# Tuning an antibody interface against a Sphingomonadales acyl-CoA thioesterase

The target is an acyl-CoA thioesterase from Sphingomonadales: MPFTTRAQVRFADVDPAGIVFYPRYFEMLNGAVEDWFEQKLGMDFASMHLDHHIGVPTVKLETEFVSPSRLGDRLEITITPQRLGRTSCGISIVFTGEGRERLRAQVVLVCMDLVSHRPVEWPEGVRAAIEAGLVPA

The starting antibody Fv, with its heavy chain (HC) and light chain (LC) each numbered sequentially, is: VH: QVQLVQSGAEVKKPGASVKVSCKASGYTFVIFVIHWVRQAPGQGLEWMGYIAPGPGVTKYNEKFRGKATMTSDTSASTAYMELSSLRSDDTAVYYCARLEGYKKPLAYWGQGTTVTVSS VL: DIVMTQSPSTLSASVGDRVTITCKASQDIDDYLAWYQQKPGKAPKLLISDADDLQSGVPSRFSGSGSGTEFTLTISSLQPDDFATYFCQQYDETPLTFGQGTKLEIK

Structure prediction before any mutation:
């Protein structure tokens, strides 16, 4: 089951032509991952980092910029988990606006212990939720 | 120390329902799932499924789909399993249990709840 | 579903004996195999994880071996406290499945 969250293209996100400056997509992408964890996976980033000392770094990001986004656009950001390992997760992220694809990305996340800086297994609840939404590529 | 404390024994008539509780302590409830296992009198153990309390995600052994409903209350650190349309062959001890971790066995068990279905 | 087959179903032995219980899986489960001890009226107690890892507090007379599809639980010198029912369990994939049990009787 895919997860969808939203972002609005704001003044700070665009160049002088009113087109999204591409690094801003990655800030929106990261925010969408945080929303996914809190709203679908049952564990917000603050709890993970501060209470459990677990981080979720991105270790790989491949992106295609499909069409431009403009100031004021309302984007839907859809996350689909495709692979799940002991310490890693591969996800597809797609930005759409007004029914048009704007950006697509392939992302690999790793569950990391923030004390040792080593990969660790996903919390069991998080793993169960990711598995429930898996759509193999 | 991890503890799972279950509700007391129940005696029910056929067609009724029962809700068994499992209160967890000694660990962060939302990090781990709660598994349910049954044992009919004089029989082996059967895995029924699990609930992940944080996201509310469940997975059922197909044998028990439609019979069992697993829920949780994260504010009370409690998991529940409801059995519907009880029959005499639902008479069993029902355990809640927690894995030790990923690709690890069920290490922590509740004391069990005996459900007896008789007319 | 992975079927776990235990043998024997019942085993009679004397204090001091060496006993062996066998568990066979219907497919390769690597070492994702646990052994439990269960006494009447009690929840199962985990003895061994990962086929051969003895749990903390479990006497060293208990040992496990095997990988793939065939596994054994050995009690090297049987004690009075060891009479119980023993179960194997695979946790390679869901549904988690258990062997049917081996009742170990003293004498």
């Amino acid at each position: 089951m895919p997860f969808t969250t939203r972002a609005q293209v704001r003044f700070a996100d665009v160049d002088p032509a009113g087109i999204v400056f591409y690094p801003r997509y990655f800030e929106m992408l990261n925010g969408a991952v945080e929303d996914w964890f809190e709203q679908k996976l049952g564990m917000d980033f603050a709890s993970m980092h501060l209470d459990h000392h677990i981080g979720v770094p991105t270790v790989k990001l491949e992106t295609e910029f499909v069409s431009p986004s403009r100031l004021g656009d309302r984007l839907e950001i859809t996350i689909t988990p495709q692979r799940l390992g002991r310490t890693s997760c591969g996800i597809s992220i797609v930005f759409t606006g007004e029914g048009r694809e704007r950006l697509r990305a392939q992302v690999v996340l790793v569950c990391m212990d923030l004390v040792s800086h080593r990969p660790v297994e996903w919390p069991e609840g998080v793993r169960a939720a990711i598995e429930a939404g898996l759509v193999p590529a | 120390q991890v503890q799972l404390v279950q509700s007391g024994a129940e005696v029910k008539k056929p067609g009724a329902s029962v809700k068994v509780s499992c209160k967890a302590s000694g660990y962060t409830f939302v990090i781990f799932v709660i598994h349910w296992v049954r044992q009919a009198p004089g029989q082996g153990l059967e895995w029924m499924g699990y609930i992940a309390p944080g996201p509310g995600v469940t997975k059922y052994n197909e044998k028990f789909r439609g019979k069992a409903t697993m829920t949780s209350d994260t504010s009370a650190s409690t998991a529940y399993m409801e059995l519907s349309s009880l029959r005499s062959d639902d008479t069993a001890v029902y355990y809640c249990a927690r894995l030790e971790g990923y690709k690890k066995p069920l290490a922590y068990w509740g004391q069990g709840t005996t459900v007896t279905v008789s007319s | 579903d992975i079927v776990m087959t235990q043998s024997p179903s019942t085993l009679s032995a004397s204090v001091g004996d060496r006993v062996t219980i066998t568990c066979k899986a219907s497919q390769d489960i690597d070492d994702y195999l646990a052994w439990y001890q269960q006494k009447p009226g009690k929840a199962p107690k985990l003895l061994i994880s990962d086929a051969d890892d003895l749990q903390s507090g479990v006497p060293s007379r208990f040992s496990g071996s095997g990988s793939g599809t065939e596994f054994t639980l050995t009690i090297s010198s049987l004690q009075p406290d060891d009479f119980a029912t023993y179960f194997c369990q695979q946790y390679d994939e869901t549904p988690l499945t258990f062997g049917q049990g081996t009742k170990l009787e003293i004498k």

All structures and effects on binding described here are computed predictions, not laboratory measurements.

## The HC loops and their target partners

The first trial, HC T28D, gives a predicted gain. The threonine in CDR-H1 rests against target H52, whereas aspartate forms a hydrogen bond with it. A carboxylate is a good partner for a histidine ring, which probably explains the benefit. HC D28 joins the running best.

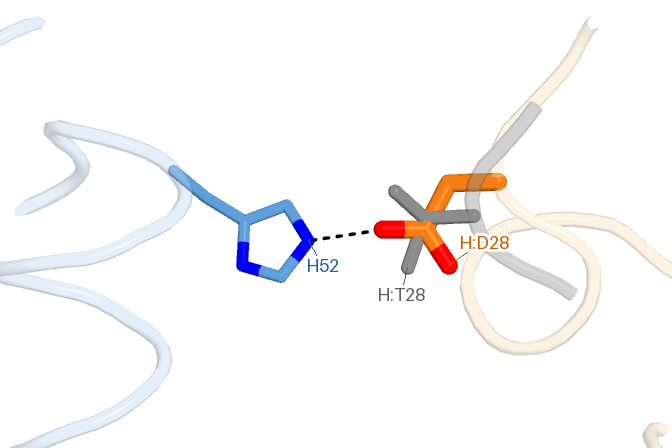
HC T28D beside target H52, with the old side chain in gray, the new one in orange and the target in blue. Only one of the repeated predictions is pictured each time, with dashes for its possible hydrogen bonds; a bond that most other predictions lack is treated as absent in the text.

With HC I31N, computed binding goes down sharply. Isoleucine packs against target M43, H52 and P123, while its backbone hydrogen-bonds to the backbone of target E124 and G125. The variant cannot be placed confidently, but a polar amide seems a poor match for this largely hydrophobic patch.

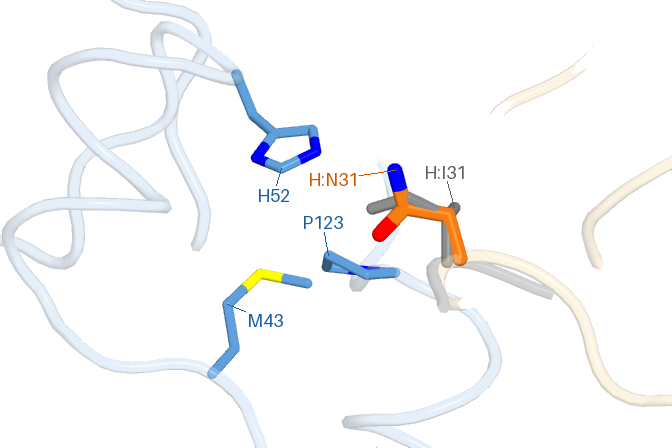
HC I31N laid onto the earlier design's pose, with target M43, H52 and P123.

HC A52R, in CDR-H2, brings a large predicted loss. Alanine only grazes target G125 and A128, and the arginine variant has no reliable binding pose. There may simply be no room for a long, charged side chain so near the target helix.

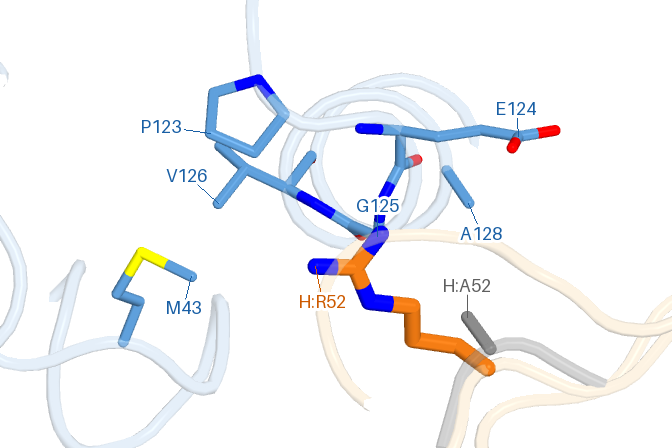
HC A52R overlaid on the earlier design's pose, near target E124, G125 and A128.

In CDR-H3, HC Y102V is predicted to weaken binding greatly. Tyrosine lies against target R86, E121 and R127, whose long side chains offer surfaces for a broad ring. Valine probably cannot span them, although the variant's placement is too uncertain to show what remains.

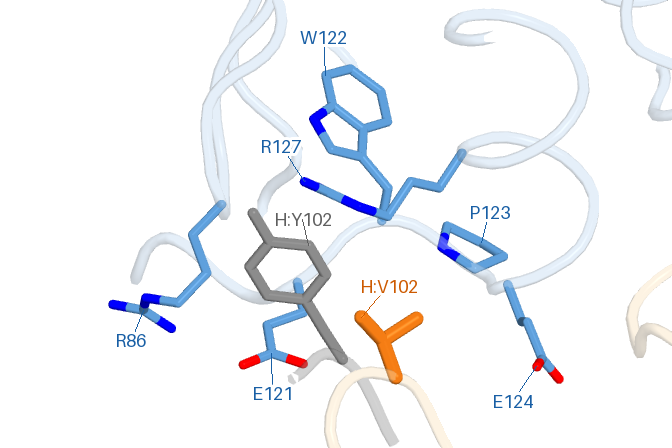
HC Y102V among target residues including R86, E121 and R127.

## The CDR-H2 tip beside target L41 and G42

The modelled interface improves with HC P55S. Proline touches target L41, G42, G125 and A129, while serine keeps only L41. Elsewhere, HC H35 regains a hydrogen bond to target E124 seen in the starting design, and HC V57 reaches target A132. A smaller, more flexible residue may let the loop and its neighbours settle. HC S55 is carried forward.

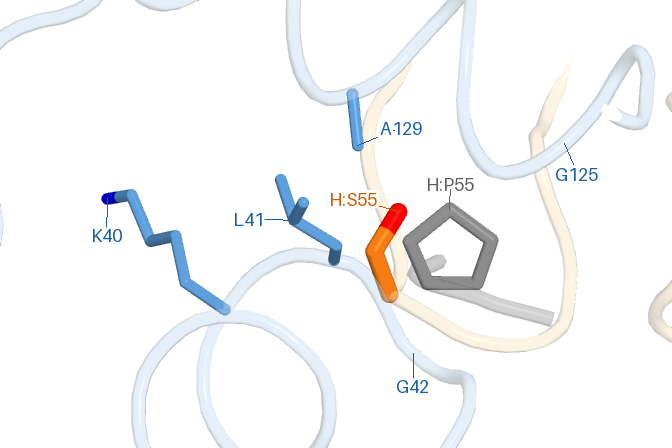
HC P55S with target K40, L41, G42, G125 and A129.

Next door, HC G54R leaves predicted binding much reduced. Glycine just brushes target G42, and arginine packs against it. That added contact does not explain the loss by itself; the turn may need glycine's backbone freedom or its lack of bulk.

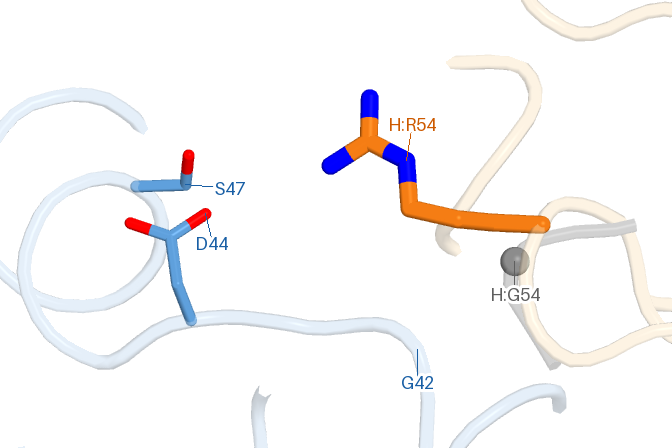
HC G54R near target G42, D44 and S47.

## Around target P123 and E124

HC L99K is predicted to strengthen binding. Both side chains pack against target E124, but lysine brings a positive charge near that acid, a plausible advantage even though no salt bridge appears. The backbone hydrogen bond between HC Y102 and target E121, present at the start, also returns. The running best now carries HC D28, S55 and K99.

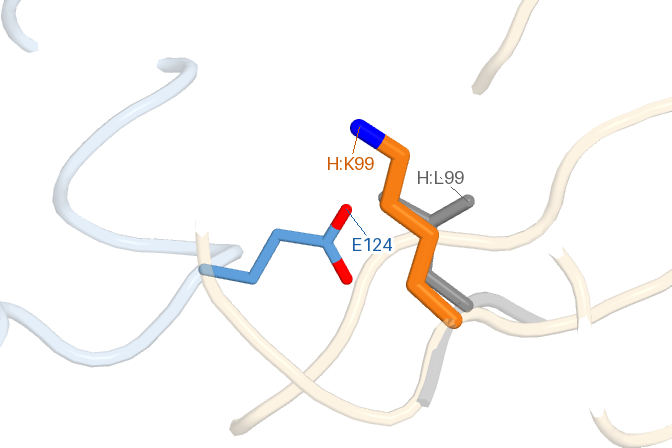
HC L99K beside target E124.

The HC I31S trial yields a predicted loss. Serine preserves the backbone hydrogen bonds to target E124 and G125 but gives up the packing against M43, H52 and P123. This suggests that the hydrophobic side chain contributes something the backbone alone cannot supply.

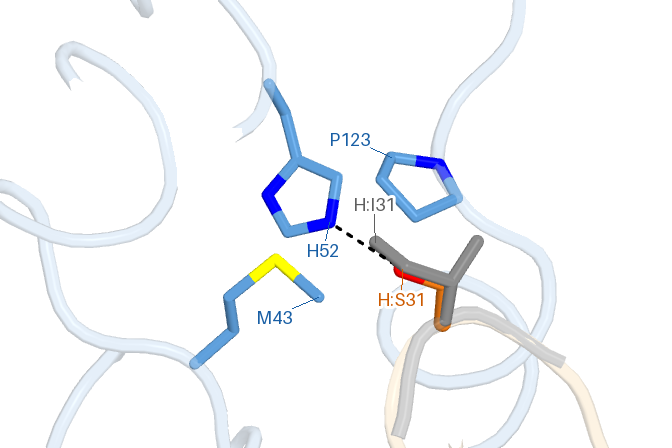
HC I31S facing target M43, H52 and P123.

Computed binding goes down with HC K99Y. Tyrosine still lies against target E124, so the contacts alone do not separate it from lysine. Since both leucine and tyrosine fare worse than lysine here, positive charge is the likely distinction, and HC K99 stays.

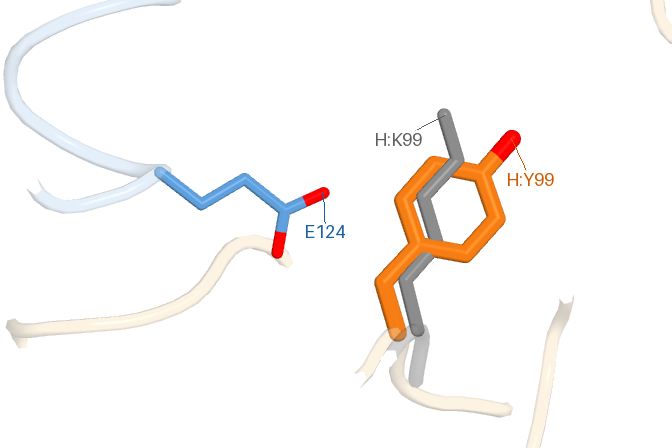
HC K99Y next to target E124.

After HC V33L, predicted binding is essentially unchanged. Leucine keeps valine's backbone hydrogen bond and packing with target E124 and extends to target A128. Meanwhile, HC F32 loses touch with target E124, and HC Y102 loses its backbone hydrogen bond to target E121. These changes may cancel out, and the running best keeps valine.

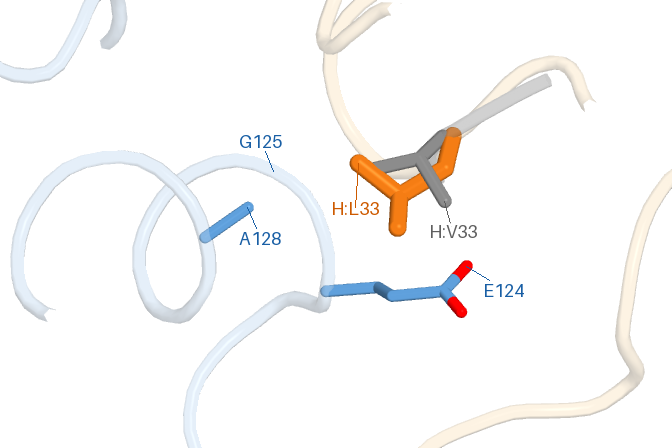
HC V33L with target E124, G125 and A128.

At the same position, HC V33N also leaves computed binding about level. Asparagine retains valine's contacts and adds a side-chain hydrogen bond to target E124, but HC F32 again slips away from that glutamate. That lost packing, or the cost of stripping water from an amide, could offset the new bond. The mutation is not kept.

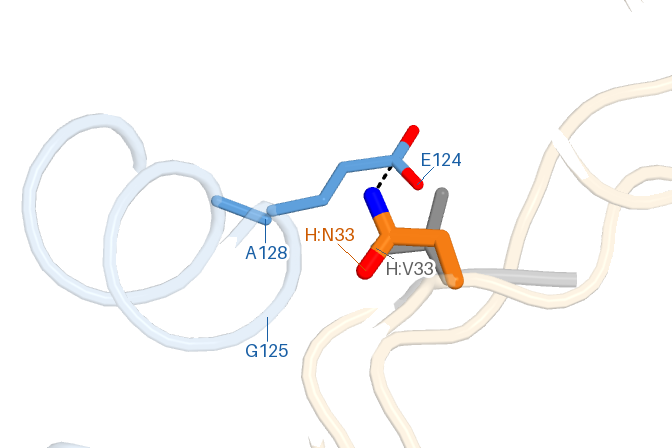
HC V33N alongside target E124, G125 and A128.

HC I31M makes no appreciable difference to predicted binding. Like isoleucine, methionine covers target M43, H52 and P123 and keeps the backbone hydrogen bonds. HC V30 gains contact with target M43, while HC F32 loses its contact with target E124. Isoleucine stays, but set against asparagine and serine, this result suggests that the patch favors a sizeable hydrophobic residue and allows some freedom in shape.

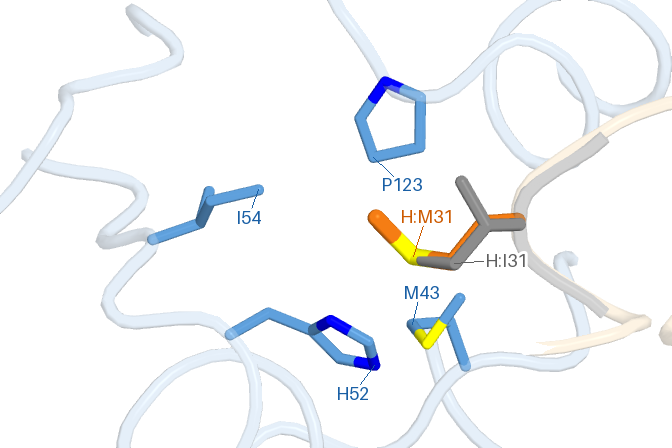
HC I31M against target M43, H52, I54 and P123.

## Along the target helix from E124 to A132

The modelled interface deteriorates markedly with HC V57Y. Valine sits against target A129 and A132, whereas tyrosine touches A128 and A132. Alanines let a compact side chain approach a helix closely, and a bulky ring may spoil that fit.

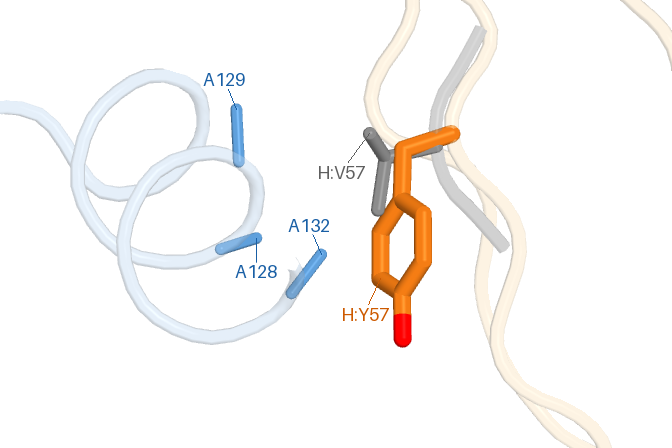
HC V57Y beside target A128, A129 and A132.

Predicted binding holds roughly steady with HC F32Y. Either ring packs against target E124, and the added hydroxyl finds no new partner on the target, which may be why it matters so little. Phenylalanine remains in the running best.

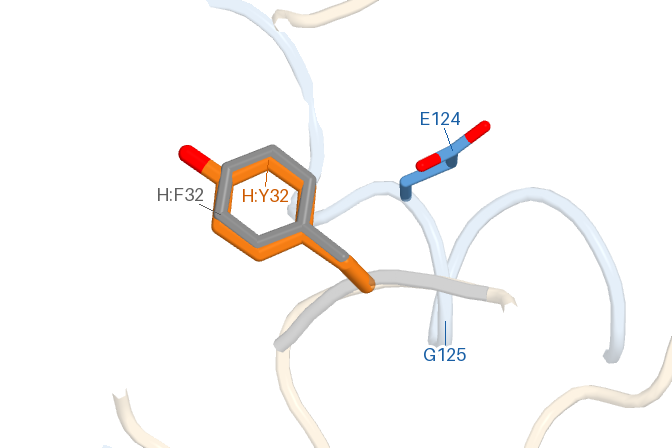
HC F32Y near target E124 and G125.

## Back at the CDR-H2 tip

HC S55V produces a large predicted loss. Valine keeps serine's contact with target L41 and adds G42, but HC V57 comes away from target A132. Proline showed the same pairing, with G42 touched and A132 missed, so extra bulk here may hold the loop off the helix. Serine is retained.

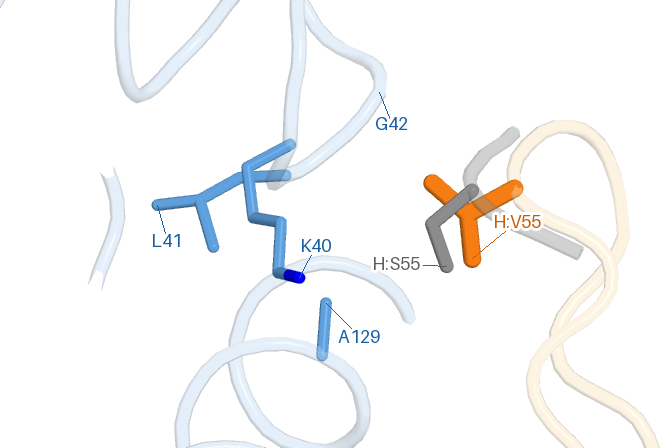
HC S55V with target K40, L41, G42 and A129.

## The interface as a whole

The best design overall combines HC T28D, P55S and L99K, for a large predicted gain over the start and a confidently modelled interface: VH: QVQLVQSGAEVKKPGASVKVSCKASGYDFVIFVIHWVRQAPGQGLEWMGYIAPGSGVTKYNEKFRGKATMTSDTSASTAYMELSSLRSDDTAVYYCARKEGYKKPLAYWGQGTTVTVSS VL: DIVMTQSPSTLSASVGDRVTITCKASQDIDDYLAWYQQKPGKAPKLLISDADDLQSGVPSRFSGSGSGTEFTLTISSLQPDDFATYFCQQYDETPLTFGQGTKLEIK

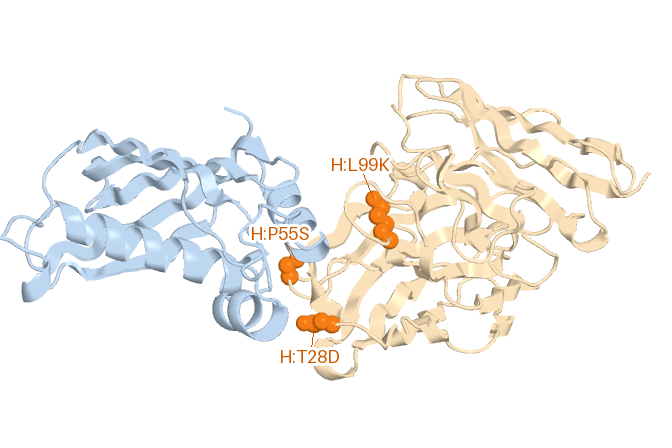
The final complex, with the target in pale blue, the binder in pale orange and side chains that differ from the start as orange spheres.

The predictions favor an interface carried by the HC and centred on target E124. That glutamate receives hydrogen bonds from HC H35 and the backbone of HC V33, and packs against HC F32 and K99. A positive side chain does best among those tried at HC 99. Nearby positions are more forgiving: HC 32 accepts phenylalanine or tyrosine, and HC 33 accepts valine, leucine or asparagine.

Around this centre, the models prefer aspartate at HC 28 to pair with target H52, a sizeable hydrophobic residue at HC 31 to cover target M43, H52 and P123, and tyrosine at HC 102 across target R86, E121 and R127. CDR-H2 does best with compact residues, namely HC A52, G54, S55 and V57.

The changes to avoid, by these predictions, are a small polar residue at HC 31, a short side chain in place of the ring at HC 102, and added bulk at those compact CDR-H2 positions, even when it creates a new contact.